Reading a nanobody interface on a DUF4166 protein

A glutamate sits on a strand of the target, a DUF4166 domain-containing protein from Gammaproteobacteria, in a patch that mixes lysines with hydrophobic side chains. The binder facing it is a nanobody of 115 residues. All structures and outcomes here are computed by a model, so they are plausible but untested.

Target sequence: MNRRKPCSCFRKLLSLNVLPAQEITMTSNIVKNWFANDFSKLAPELQALHQYGGKLVGKVDVVLGTGIAGILGKRLQAKLNLPPVGTNDLCVTISHSDVGLHWDRKFNNTTEMKSTFEPIKTIKDGYWIEKTGPLQMKLTVDIKDHGWYWRCLSFSLFGVLLPVWMFPKSKAYKYIEEGGYKFYVGFEAPVIGLLLSYSGTLQKQ

Starting nanobody: QVQLVESGGGLVQAGGSLRLSCAASGFTDTIKKMAWYRQAPGKEREWVAAIYTEDDYTKYADSVKGRFTISRDNAKNTVYLQMNSLKPEDTAVYYCYVRTYSDYWGQGTQVTVSA

Numbering runs sequentially along each chain, not by an antibody scheme. The glutamate is the target's E118, met at the start by the binder's K33, Y52 and R99. Every change is made to the binder, and each variant is built on and compared with the incumbent, the best design so far.

What does K32D do in CDR1, where the lysine only grazes the target's Q136 and S156?

Prediction: the variant ranks higher and becomes the incumbent. D32 forms a hydrogen bond to Q136. A short acceptor probably suits this spot better than a long cation, especially with target lysines in the area.

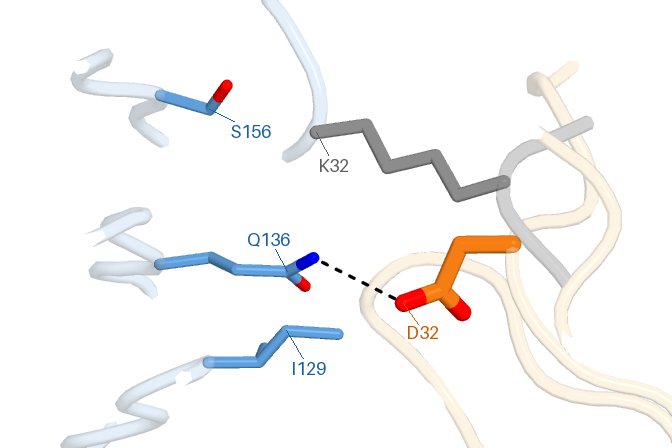
K32D beside the target's I129, Q136 and S156, with the old side chain gray, the new one orange and target residues blue. These views use one predicted model apiece and draw its polar contacts as dashes; the text counts only contacts that most of the models share.

What follows from K33G+Y101F? K33 makes a salt bridge with the target's E118, while Y101 in CDR3 rests on F158 and G159 and hydrogen-bonds through its backbone to K131.

Prediction: it ranks far lower, and the model cannot place the binder reliably. Losing the salt bridge seems a likelier cause than losing a hydroxyl, but the changes are not separated.

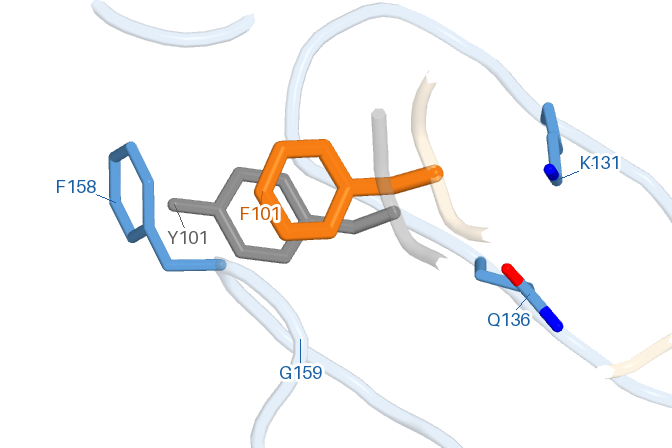
Y101F with the target's K131, Q136, F158 and G159.

Y57 in CDR2 lies against the target's I120 and K121. How does Y57K fare?

Prediction: it is expected to bind far worse, with no dependable pose. Lysine probably cannot replace the ring's broad packing surface, and it would put a positive charge beside K121.

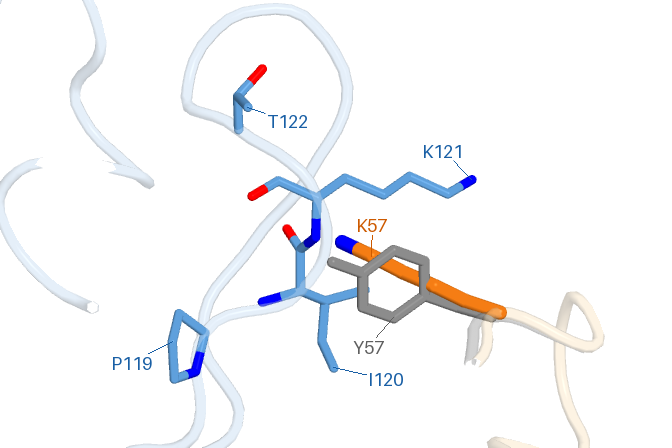
Y57K, overlaid on the earlier design's pose, with the target's P119, I120, K121 and T122.

What about Y52R+Y101T? Y52 in CDR2 hydrogen-bonds to the target's E118 and packs against I120 and I129, and Y101 covers F158 and G159.

Prediction: the ranking falls steeply, and the binder's position becomes uncertain. Arginine may fit poorly against the isoleucines, and threonine offers little surface, so either could be responsible.

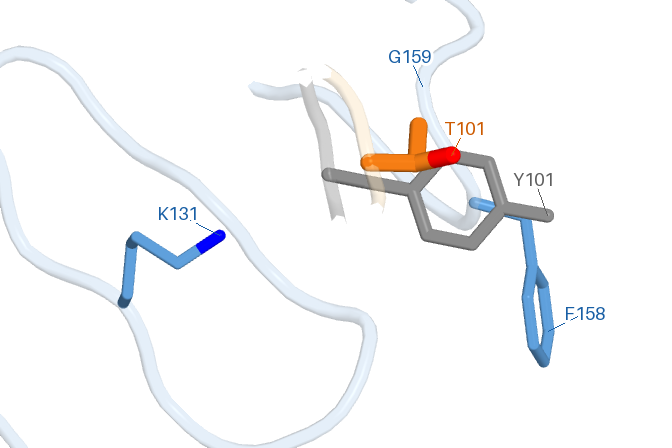
Y101T, overlaid on the earlier design's pose, with the target's K131, F158 and G159.

R99 in CDR3 forms a salt bridge with the target's E118 but also lies against the like-charged K131. What comes of R99Y?

Prediction: it ranks much lower. Y99 packs against K131 and Q136 and hydrogen-bonds to the latter, but the pose shifts. The binder's K59 now pairs with E118, while D32 loses Q136, Y52 loses I129 and E54 loses its salt bridge to K138. Arginine's bridge apparently helps hold the binder in register.

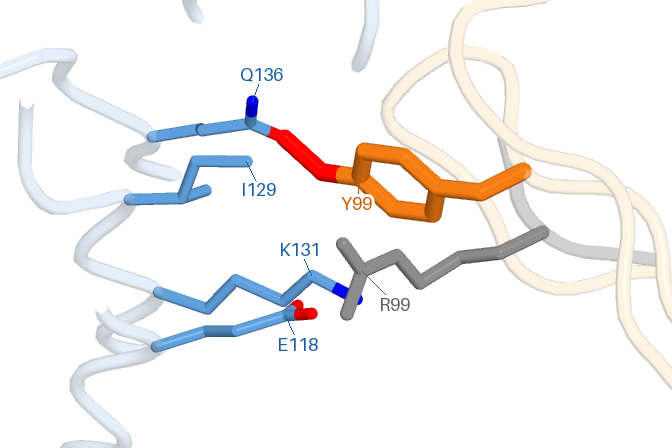
R99Y with the target's E118, I129, K131 and Q136.

K59 in CDR2 hydrogen-bonds to the backbone of the target's P119, and Y101 contacts K131, F158 and G159. Where does K59V+Y101L land?

Prediction: it ranks about level, and the incumbent stays. V59 just brushes the target's V99, and L101 keeps only F158. Elsewhere, Y52 packs against E118 and D55 bonds to Y127, while D32 loses its bond to Q136. Gains may offset losses, and leucine seems a tolerable substitute for the ring in this pairing.

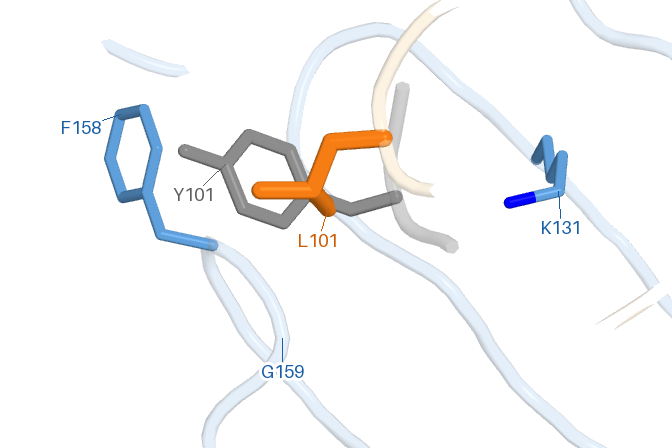
Y101L with the target's K131, F158 and G159.

D29 in CDR1 has no lasting contact, and S102 in CDR3 only skims the target's K131. What does D29F+S102L bring?

Prediction: it is expected to bind better and takes over as incumbent. F29 settles against the target's G159, whose lack of a side chain leaves backbone open to packing. L102 finds no stable partner, so F29 is the more obvious explanation, though neither change is tried alone.

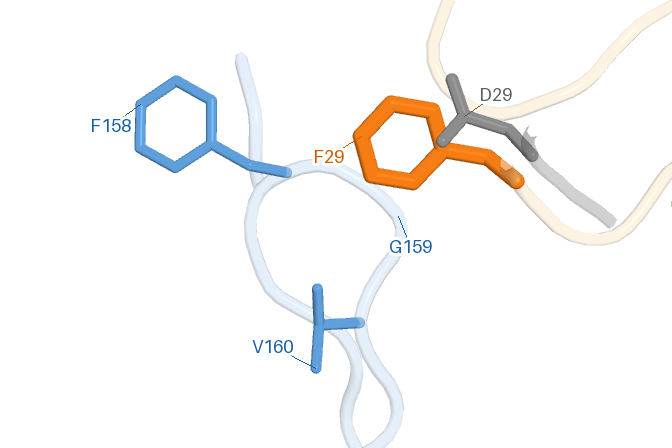
D29F with the target's F158, G159 and V160.

R99 pairs with the target's E118 and leans on K131. How does R99V compare?

Prediction: modelled affinity decreases sharply. The binder's V99 scarcely reaches K131. D103 gains a salt bridge to that lysine, but Y101 loses its backbone bond there, and K59 loses its bond to the backbone of the target's V99. As with tyrosine, a neutral side chain seems unable to make up for the bridge to E118.

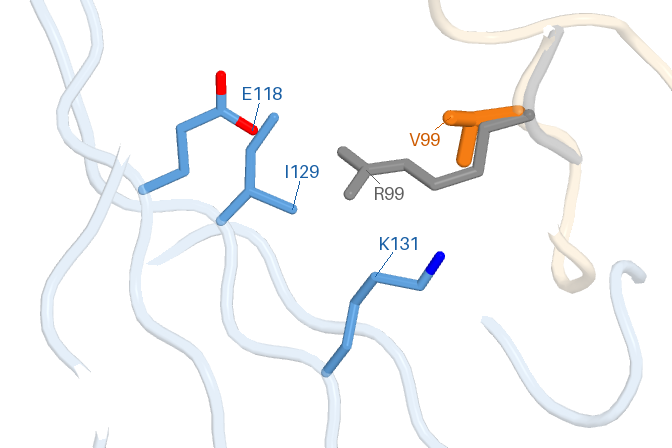
R99V with the target's E118, I129 and K131.

F29 rests on the target's G159, and D55 in CDR2 forms a salt bridge with K121. What happens with F29I+D55N?

Prediction: it ranks higher and is the new incumbent. I29 keeps the G159 contact, and N55 trades the salt bridge for a hydrogen bond to the target's Y127. An exposed ion pair can be worth little in water, which may make the trade affordable, but the gain belongs to both changes together.

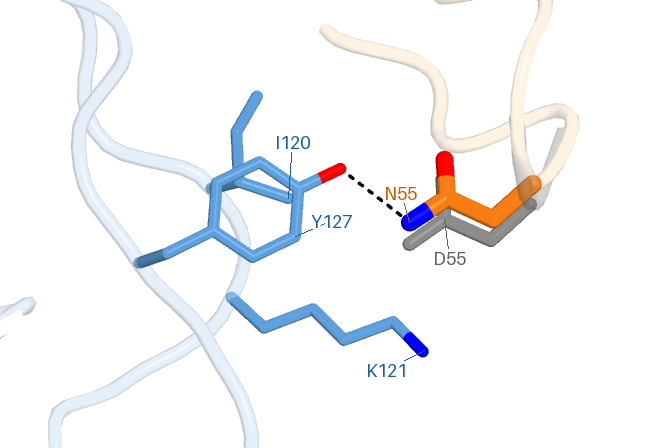
D55N with the target's I120, K121 and Y127.

D32 bonds to the target's Q136, while Y52 bonds to E118 and packs against it, I120 and I129. What is the effect of D32N+Y52L?

Prediction: it ranks far lower, without a trustworthy pose. Asparagine could still hydrogen-bond, whereas leucine has neither ring nor hydroxyl, so suspicion falls mainly on Y52L, without proof.

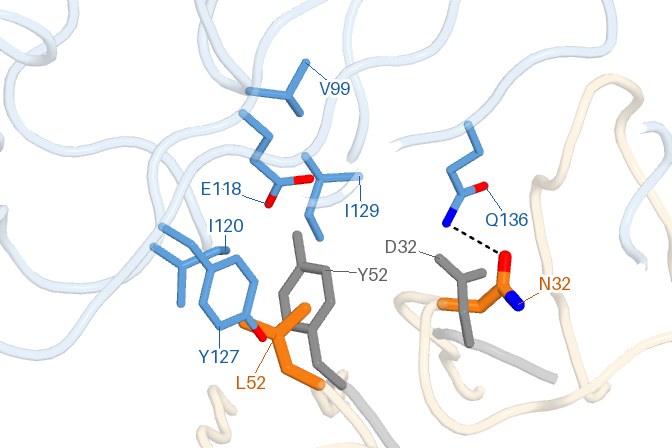
Y52L and D32N with the target's V99, E118, I120, Y127, I129 and Q136.

K33 pairs with the target's E118, and T100 in CDR3 lightly touches K131 and Q136. How does K33R+T100Q do?

Prediction: computed affinity decreases. R33 only grazes the target's V99 and E118, and Q100 only brushes Q136. The binder's R99 now sits close to the like charge of K131, and Y101 loses its backbone bond. Position 33 may need lysine's shape as well as its charge, although T100Q could share the blame.

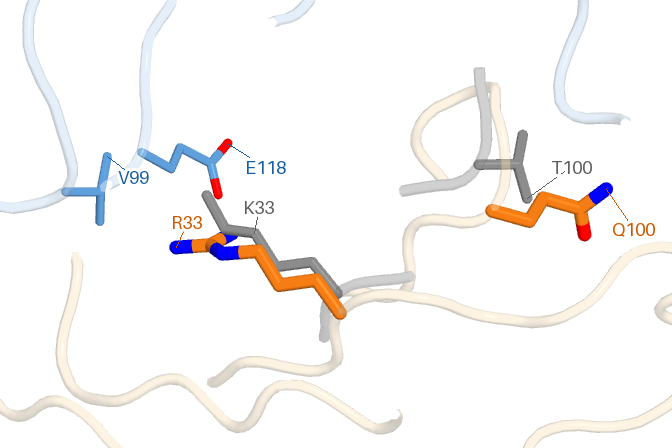
K33R and T100Q with the target's V99 and E118.

What results from D32L+Y101W? D32 bonds to the target's Q136, and Y101 bonds to K131 while covering P134, F158 and G159.

Prediction: it is modelled as binding much worse. W101 covers the same residues but lacks the backbone bond, and L32 hardly meets Q136. Retained packing apparently does not compensate for the lost polar contacts.

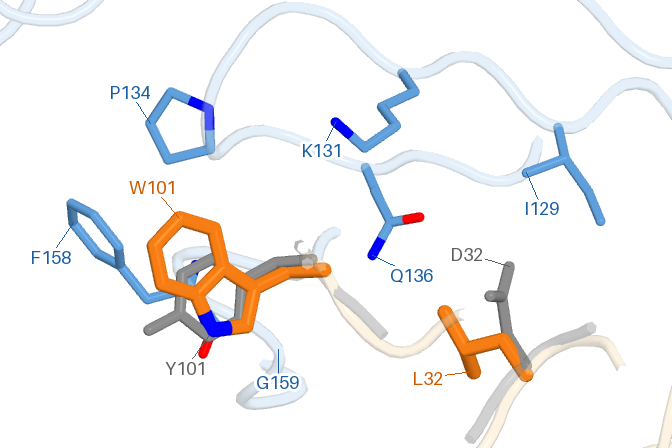
Y101W and D32L with the target's I129, K131, P134, Q136, F158 and G159.

I29 sits on the target's G159, and K59 bonds to the backbone of its V99 and P119. Where does I29L+K59L leave things?

Prediction: the ranking is essentially unchanged, and the incumbent remains. L29 makes only faint contact with F158, G159 and V160, while L59 packs against V99. The binder's E54 gains a hydrogen bond to Y127, and N55 packs against K121. Once more, K59's backbone bonds look replaceable.

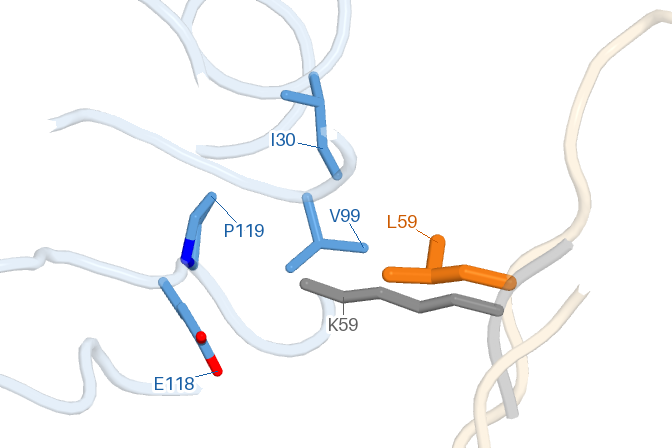
K59L with the target's I30, V99, E118 and P119.

With D32 bonded to the target's Q136, and Y101 on K131, P134, F158 and G159, what does D32M+Y101E do?

Prediction: it ranks far lower. M32 just skims Q136, and E101 retains only F158. D103 pairs with K131, but I29 leaves G159 and K59 loses its bond to P119. A carboxylate probably suits this nonpolar loop surface poorly, and methionine cannot replace aspartate's hydrogen bond.

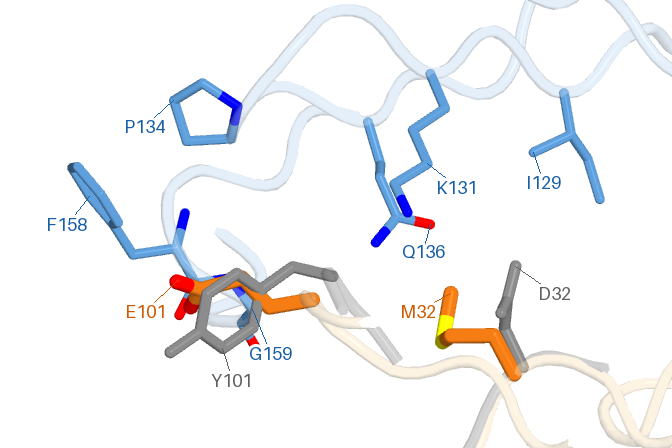
Y101E and D32M with the target's I129, K131, P134, Q136, F158 and G159.

N55 bonds to the target's Y127, and R99 bridges to E118 while lying against K131. What is the result of N55Y+R99Q?

Prediction: expected affinity decreases greatly. Y55 packs against Y127, Q99 barely reaches E118 and K131, and I29 loses G159. The pattern fits the other neutral replacements of R99, though N55Y may contribute.

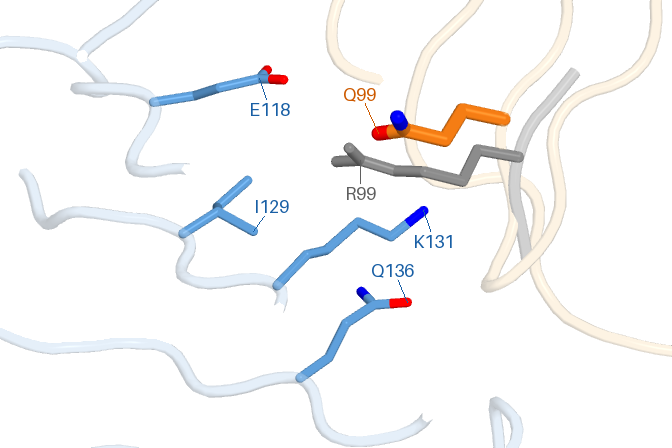
R99Q with the target's E118, I129, K131 and Q136.

K33 and Y52 both engage the target's E118, and Y52 also lies on I120 and I129. What about K33S+Y52F?

Prediction: it ranks much lower, and no reliable pose emerges. The ring remains, but the charge and hydroxyl that met E118 are gone, which probably undermines the site. Their separate shares are unknown.

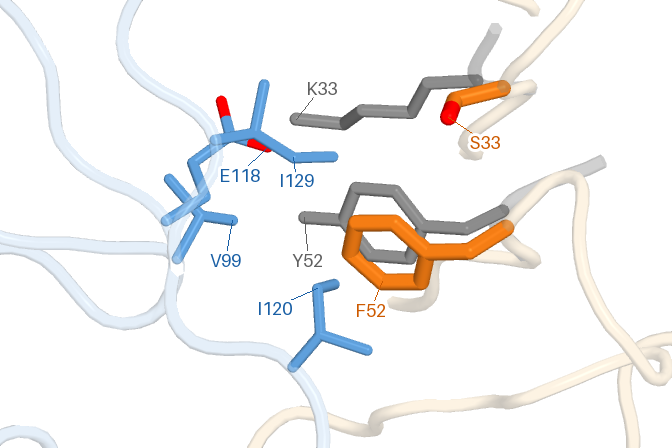
Y52F and K33S, overlaid on the earlier design's pose, with the target's V99, E118, I120 and I129.

The best design overall carries D29I+K32D+D55N+S102L. It ranks far higher than the start, and its interface is modelled with confidence.

Final nanobody: QVQLVESGGGLVQAGGSLRLSCAASGFTITIDKMAWYRQAPGKEREWVAAIYTENDYTKYADSVKGRFTISRDNAKNTVYLQMNSLKPEDTAVYYCYVRTYLDYWGQGTQVTVSA

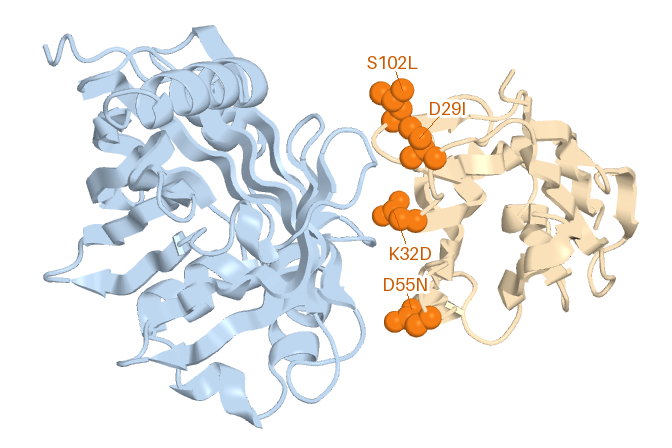
The final complex, with the target pale blue, the binder pale orange and side chains that differ from the start as orange spheres.

What does this target want? The predictions favor surrounding its E118 with the binder's K33, Y52 and R99: lysine and arginine for salt bridges, and tyrosine for a hydrogen bond plus packing on I120 and I129. They also favor the Y57 ring against I120 and K121. The evidence is most direct for R99 and Y57, which are changed alone.

Around that core, they favor aspartate at binder position 32 for Q136, a hydrophobic residue at 29 for G159, asparagine at 55 for Y127, and tyrosine, or perhaps leucine, at 101 for the F158 loop. The binder's W47 against the target's D98 and V99, and its E54 paired with K138, are retained but never varied. Position 59 appears to tolerate valine or leucine.

The predictions argue against taking partners away from E118 or putting lysine at 57. Less certainly, since these come in paired changes, they disfavor arginine at 33, greasy side chains at 32 and an acid at 101.